The target is Excisionase from Alphaproteobacteria.

Target sequence: MPSRLIDIRDLSEQLKVPEKTIRNKLSDGKWPLHPIRIGRCLRWRQSDVDAYIEDLVETSRRLAAGIDEAFR

Starting nanobody, numbered sequentially along the chain: QVQLQESGGGLVQPGGSLRLSCAASGRTTGNLAMGWFRQAPGKGREFVASINWGGDDTDYTDSVKGRFTISRDNAKNTMYLQMNNLKPEDTATYYCARSVLPYGTRNPLLYPHWGQGTQVTVSS

Here is the predicted structure of the unmutated complex.
């Protein structure tokens, strides 16, 4: 099933990150979600965004477990 | 999601060379860093090297600097570790990993995806 494309406004709303921050990090090479360039527009596949969020959730869980271990 | 498969391990004499490969398949999109870790029997998992998505920002643990070179070919979704002048202390299972960050990190907790490992044995 083809994934839907979203723009930077949608990405900003879903991740709760300001568009300016996303643009700055893209400029610095520090934004983790590589955009698809269609003409003059930046786009992202919704499925890539969803998968990245899942990775962040898992990473946060692992970090919390590691922090708990260090406090023992 | 993403699957990582290491290859290129084997038995080699001290001073020898090996080139490890890590092929990524499945969901490989994203400007995410990758790295190599290793684990010797009875030891913890140790950072070896990392590389950002662009390939121009690399980091190495001190014991491998000057001997190991990390690289990647994003068109092939493959990362490499060229290991030269191998020593018995390099004997370990080598794991490739894919970070949640666009830049490398030595913290294994920031790598949600791991391969199954490839054995490197350096002995006479």
């Amino acid at each position: 099933m083809p994934s839907r494309l979203i723009d930077i406004r949608d990405l900003s709303e879903q991740l709760k990150v300001p568009e300016k921050t996303i643009r700055n990090k893209l400029s610095d090479g520090k934004w983790p979600l590589h955009p698809i360039r269609i003409g003059r527009c930046l786009r992202w596949r919704q499925s890539d965004v969803d998968a990245y969020i899942e990775d962040l959730v898992e990473t946060s869980r692992r970090l919390a477990a590691g922090i708990d271990e260090a406090f023992r | 999601q993403v699957q990582l498969q290491e290859s290129g391990g084997g038995l080699v004499q001290p001073g020898g060379s090996l080139r490890l490969s890590c092929a990524a398949s499945g969901r490989t999109t994203g400007n995410l860093a990758m790295g190599w870790f290793r684990q010797a029997p009875g030891k913890g998992r140790e950072f070896v090297a990392s590389i950002n998505w662009g390939g121009d920002d690399t980091d190495y643990t001190d014991s491998v600097k000057g001997r190991f070179t990390i690289s990647r070919d994003n068109a092939k979704n493959t990362m490499y570790l060229q290991m030269n002048n191998l020593k018995p202390e390099d004997t370990a299972t080598y794991y490739c990993a894919r970070s949640v960050l666009p830049y490398g990190t030595r913290n294994p907790l920031l790598y949600p995806h791991w391969g199954q490992g490839t054995q490197v044995t350096v002995s006479s």

All the structures and binding effects described here were computed, and none was measured.

## Trial 1: W53Y

The CDR2 mutation W53Y gave a large predicted gain, and the variant became the current lead. Tyrosine rested against target H34, as tryptophan had. Meanwhile, binder N31 traded its hydrogen bond with H34 for bonds to the backbone of target G29 and W31, and settled against target P32. The smaller ring may have helped CDR1 seat itself on this target loop.

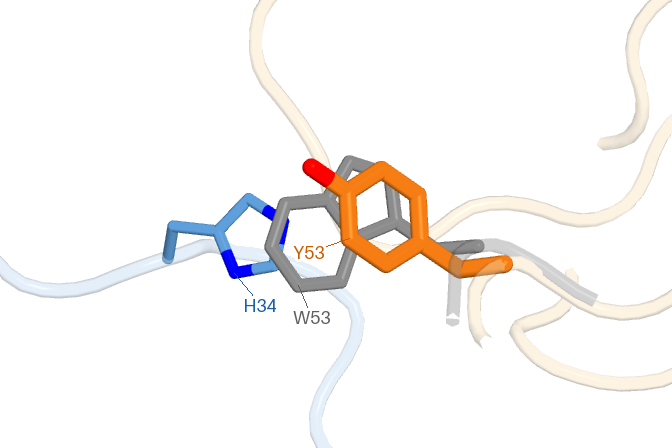
W53Y beside target H34, with the old side chain in gray, the new one in orange and the target in blue. These views use one predicted model apiece and draw its polar contacts as dashes; the text follows the consensus of the predictions, so the two can differ.

## Trial 2: G30V, P102V, Y103E

G30V in CDR1, with P102V and Y103E in CDR3, produced a predicted gain, and all three were carried forward. V30 kept the backbone hydrogen bond to target H34, while V102 added target P32 to proline's contact with target K30. E103 formed a salt bridge with that lysine, where tyrosine had made no lasting contact. Binder L32 also reached target Y52. Charge pairing and fuller nonpolar contact could both have helped.

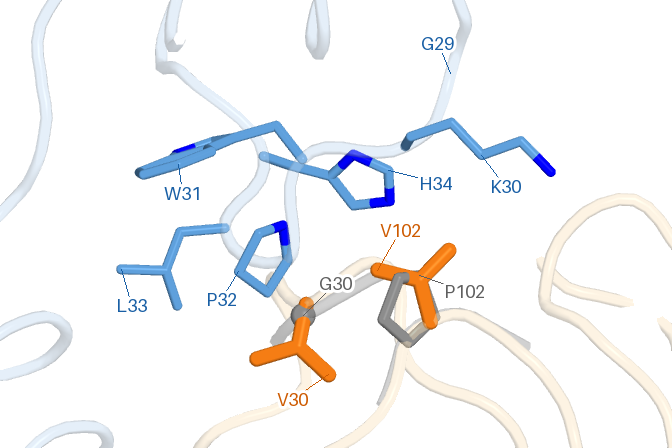
P102V and G30V along target residues G29 to H34.

## Trial 3: Y53N

With Y53N in CDR2, the result was a predicted loss. Asparagine hydrogen-bonded to the backbone of target G29 but gave up the ring contact with target H34. Binder V30 lost its bond to H34, and binder N31 its bonds to target G29 and W31. An aromatic ring here may help support the neighboring CDR1 network.

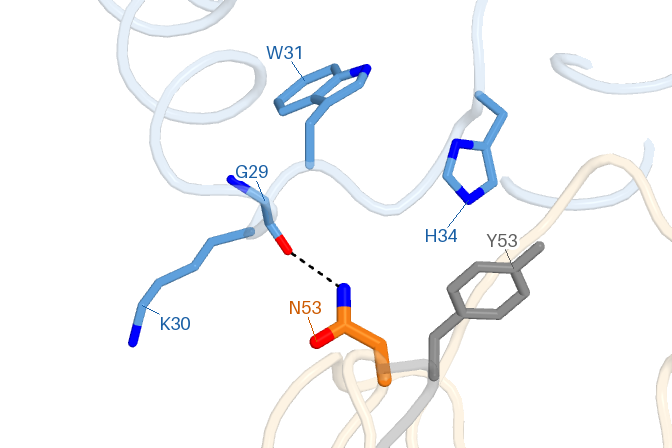
Y53N with target G29, K30, W31 and H34.

## Trial 4: N31S, V102N, Y111F

Combining N31S in CDR1 with V102N and Y111F in CDR3 was predicted to destabilize the complex greatly. Serine kept the backbone pairing with target P32 and bonded to target H34, but lacked asparagine's bonds to target G29 and W31. N102 exchanged valine's contacts with target K30 and P32 for a hydrogen bond to G29, and binder V30 lost its bond to H34. Position 111 only grazed target R62 either way, so the weakened hold on the loop seems the likelier cause.

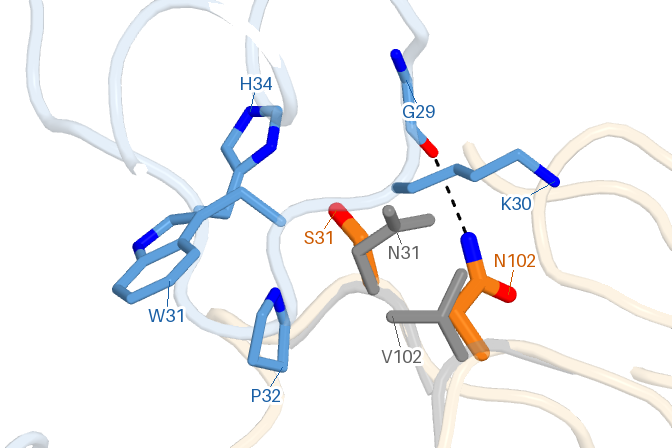
N31S and V102N near target G29, K30, W31, P32 and H34.

## Trial 5: V102Q, N107F

The CDR3 pair V102Q and N107F brought a large predicted loss. The variant could not be placed reliably on the target, leaving its contacts unknown. V102 had lain against target K30 and P32, while N107 only brushed target L63. A longer, polar glutamine may suit that first spot poorly, though phenylalanine could also be responsible.

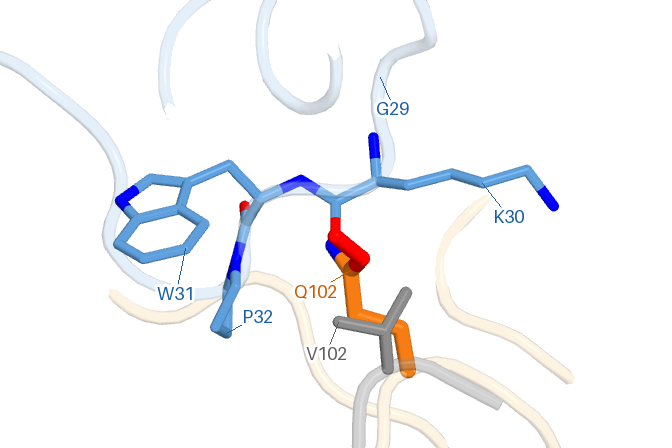
V102Q beside target G29, K30, W31 and P32.

## Trial 6: Y53R, L110P

Y53R in CDR2 and L110P in CDR3 were predicted to destabilize the complex severely. No dependable binding arrangement emerged. Arginine replaced the ring that had met target H34, and proline replaced the leucine against target L63. Losing the ring or constraining the CDR3 backbone could each be costly.

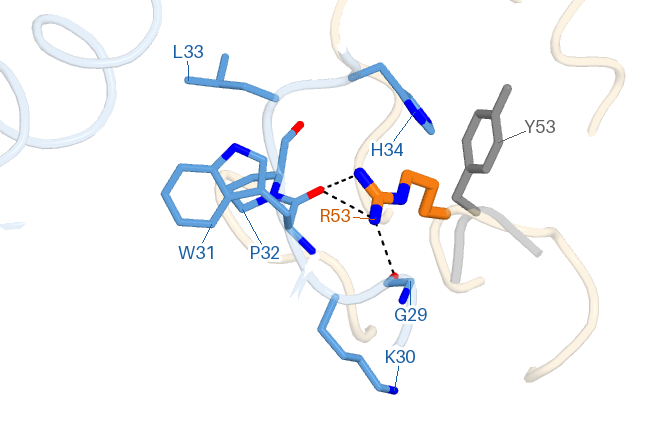
Y53R next to target residues G29 to H34.

## Trial 7: L32V

On its own, L32V in CDR1 caused a large predicted loss. Leucine had bridged target P32 in the loop and Y52 in a helix, whereas valine scarcely reached either. Binder V30 also lost its backbone bond to target H34. Both side chains are hydrophobic, so length and shape probably made the difference.

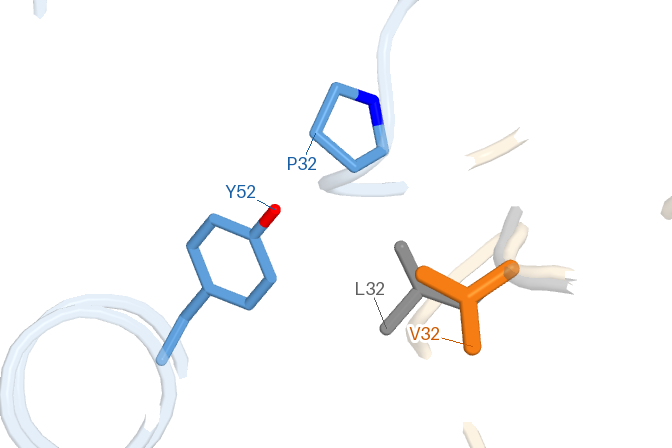
L32V with target P32 and Y52.

## Trial 8: T29S, V30G, E103Y

A predicted loss followed T29S and V30G in CDR1 together with E103Y in CDR3. Serine preserved threonine's hydrogen bond to target D48. Glycine, however, lost the backbone bond to target H34, and tyrosine gave up the salt bridge with target K30. These two reversions to starting residues are the more plausible causes, though their shares cannot be separated.

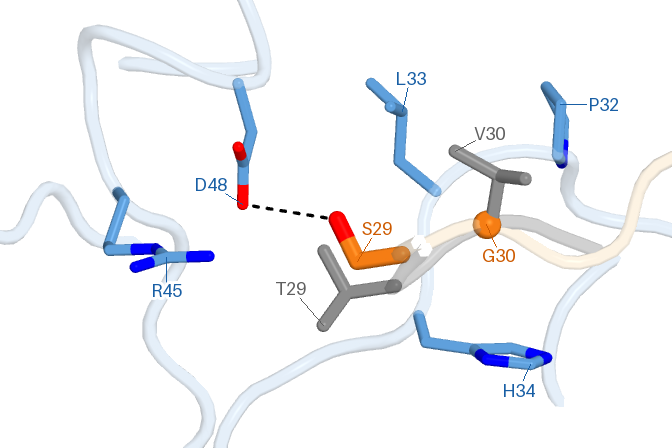
T29S and V30G near target P32, L33, H34, R45 and D48.

## Trial 9: L32W, V100H, V102W

Introducing L32W in CDR1 alongside V100H and V102W in CDR3 led to a large predicted loss. The variant's position on the target was uncertain. Binder L32 and V102 had both touched target P32, while V100 had nestled against target D55, L56 and T59 and bonded to Y52 through its backbone. Bulky rings may have overcrowded these close-fitting sites.

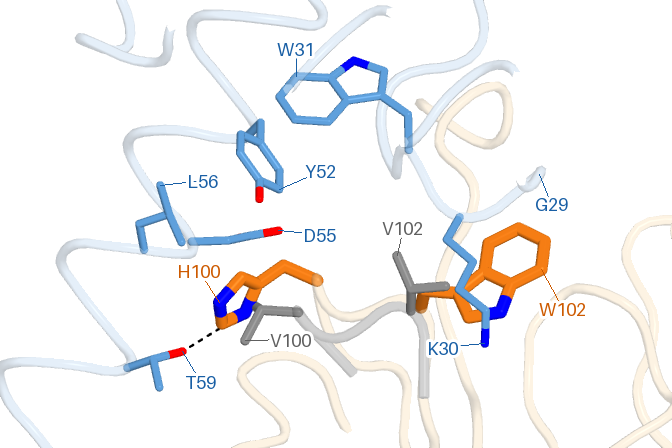
V100H and V102W with target G29, K30, W31, Y52, D55, L56 and T59.

## Trial 10: T29N, L110Y

T29N in CDR1 and L110Y in CDR3 were predicted to stabilize the complex, and this variant became the current lead. Threonine's hydrogen bond to target D48 gave way to one from asparagine to the backbone of target H34. Tyrosine took over leucine's contact with target L63. Another anchor on the loop or a broader surface against L63 might explain the improvement, but neither mutation was tried alone.

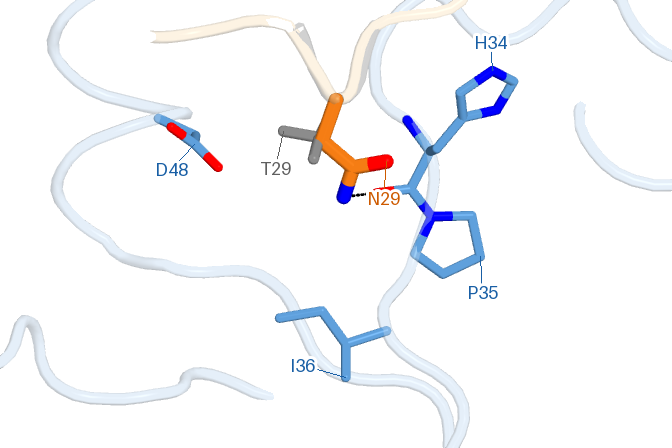
T29N among target H34, P35, I36 and D48.

## Trial 11: N29G, Y53W, E103Y

Together, N29G, Y53W and E103Y, one in each CDR, gave a predicted loss. Glycine could not supply asparagine's bond to the backbone of target H34, and Y103 again lacked the salt bridge with target K30. Tryptophan kept the ring contact with H34, which points toward the missing polar interactions as the cause.

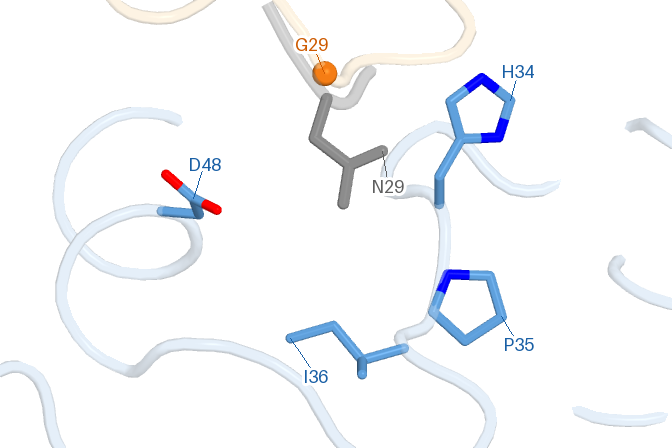
N29G near target H34, P35, I36 and D48.

## Trial 12: V100D, Y110F, P112E

The CDR3 mutations V100D, Y110F and P112E were predicted to destabilize the complex sharply. The modelled placement was too doubtful to read contacts from. Binder V100 and P112 had both sat against target D55, so acidic replacements would be expected to repel it. Y110F, which only removed a hydroxyl from the ring beside target L63, was chemically milder.

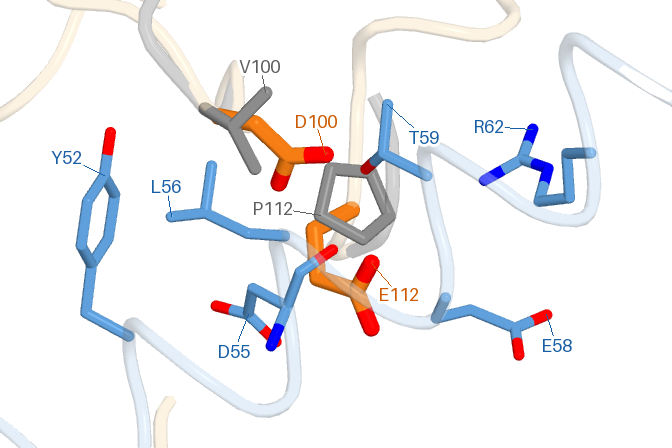
V100D and P112E, laid onto the earlier design's pose, with target Y52, D55, L56, E58, T59 and R62.

## Trial 13: R27Q, L32Y

Pairing R27Q with L32Y in CDR1 resulted in a large predicted loss. Neutral glutamine lost arginine's salt bridge with target D48 and its hydrogen bond to target S47. Tyrosine still touched target P32 and Y52, but binder V100 now leaned on Y52 without its backbone bond. The lost charge pair is a reasonable suspect, although the larger residue at 32 may have contributed.

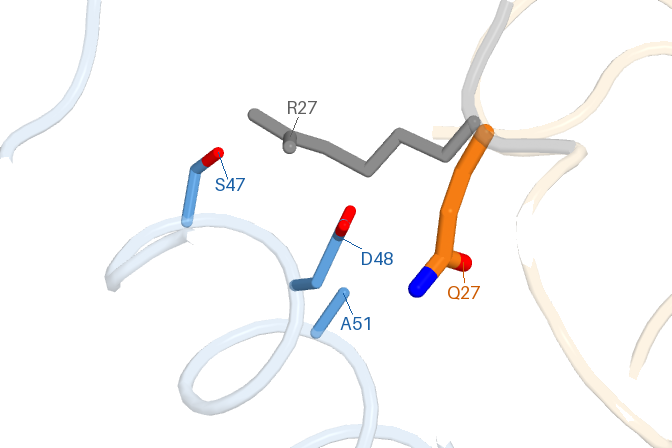
R27Q facing target S47, D48 and A51.

## Trial 14: L32A, Y110I, P112T

L32A in CDR1, plus Y110I and P112T in CDR3, also registered a large predicted loss. No trustworthy pose was found. The replaced residues had contacted target P32 and Y52, L63, and D55, respectively. Alanine is shorter even than the valine of trial 7, so the mutation at 32 might have been enough.

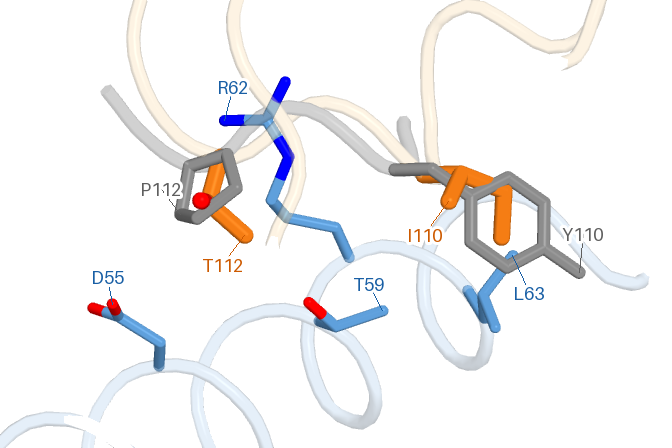
P112T and Y110I with target D55, T59, R62 and L63.

## Trial 15: N31L, V100I

For N31L in CDR1 and V100I in CDR3, the predicted loss was large. Leucine kept the backbone pairing with target P32, but its nonpolar side chain could not hydrogen-bond to target G29 and W31. Isoleucine retained most of valine's contacts, dropping target L56. As in trial 4, removing the amide at 31 looks costly, though it was never changed alone.

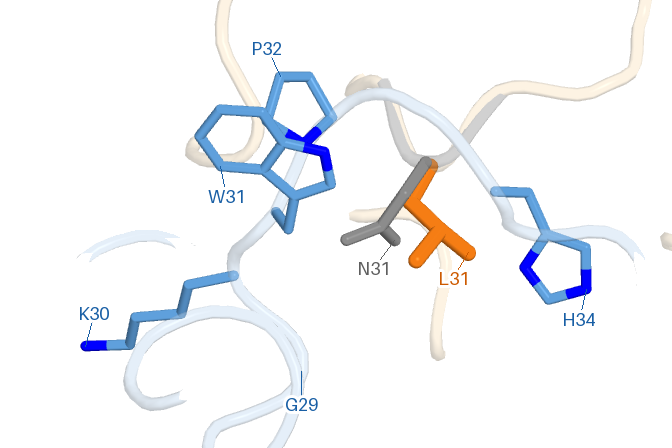
N31L beside target G29, K30, W31, P32 and H34.

## Trial 16: Y53W

Restoring tryptophan in CDR2 with Y53W left predicted binding essentially unchanged, and the current lead kept tyrosine. Tryptophan lay against target H34 and added a hydrogen bond to it. The contacts do not fully explain the contrast with trial 1. Perhaps the mutations acquired since then made the loop less sensitive to ring size.

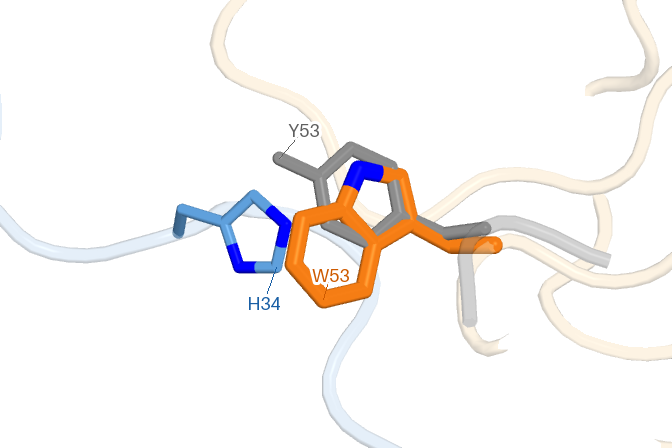
Y53W next to target H34.

## Trial 17: L32M, P108Y

L32M in CDR1 with P108Y in CDR3 was predicted to be about neutral, and neither was kept. Methionine, long and flexible, maintained leucine's contacts with target P32 and Y52. Y108 made a backbone hydrogen bond to target R62, which proline had not, while binder V100 lost its bond to Y52. Methionine seems tolerated, although opposing effects may have cancelled.

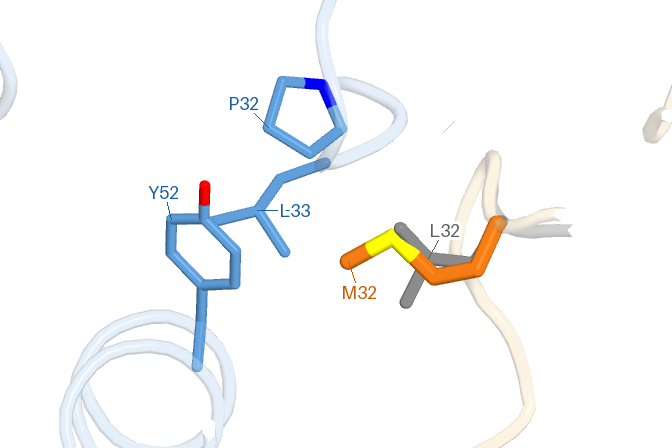
L32M with target P32, L33 and Y52.

## Trial 18: Y53D, V100E

Y53D in CDR2 and V100E in CDR3 were predicted to destabilize the complex strongly. The binder had no well-defined placement. Aspartate removed the ring beside target H34, while glutamate put a negative charge where valine had met target D55 and the hydrophobic L56. Either mismatch could account for the outcome.

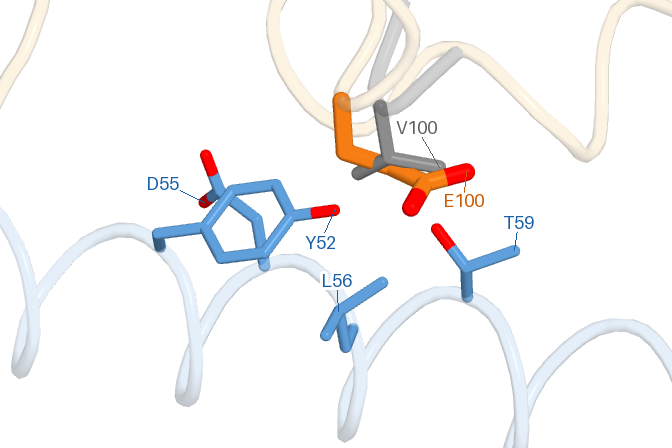
V100E near target Y52, D55, L56 and T59.

## Trial 19: L32G

The single CDR1 mutation L32G produced a large predicted loss. Without a side chain, the position no longer held target P32 or Y52. Binder N29 rearranged its bonding to target H34 and picked up D48, while binder V30 and N31 lost bonds to target H34 and G29, respectively. Leucine thus appears to brace CDR1 as well as fill space.

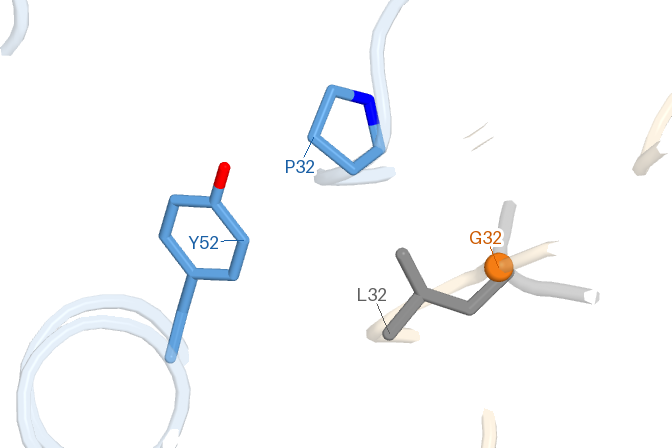
L32G with target P32 and Y52.

## What the target wants

The best design came from trial 10 and carried T29N, G30V, W53Y, P102V, Y103E and L110Y. It showed a large predicted gain over the start, with a confidently modelled interface.

Final sequence: QVQLQESGGGLVQPGGSLRLSCAASGRTNVNLAMGWFRQAPGKGREFVASINYGGDDTDYTDSVKGRFTISRDNAKNTMYLQMNNLKPEDTATYYCARSVLVEGTRNPLYYPHWGQGTQVTVSS

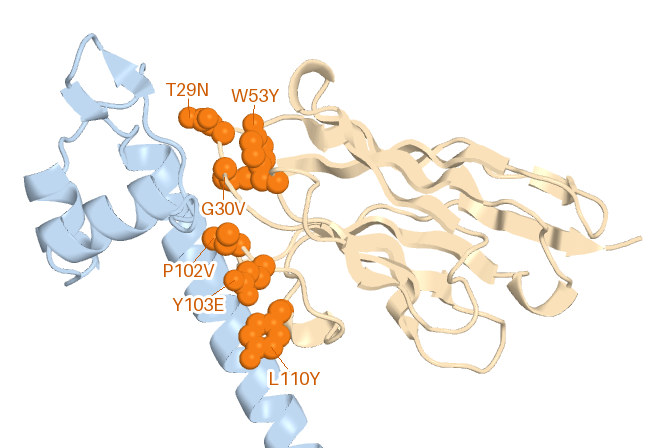
The whole final complex, with the target in pale blue, the binder in pale orange and the side chains that differ from the start as orange spheres.

Along the target's G29 to H34 loop, the predictions favored hydrogen bonds from binder N29, N31 and the backbone of V30, with an aromatic residue at 53 against target H34. The clearest requirement was a long aliphatic side chain at binder position 32, leucine or possibly methionine, spanning target P32 and Y52.

Evidence elsewhere came from combined mutations. It favored compact valines at binder positions 100 and 102, and complementary charges at the edges: binder R27 for target D48, and binder E103 for target K30. Binder L109 and Y110 covered target L63, while binder P112 and H113 met target D55.

The predictions argued against shortening binder residue 32, removing the ring at 53 or replacing N31. They also disfavored variants with bulky rings at 100 and 102, or with acidic side chains facing target D55.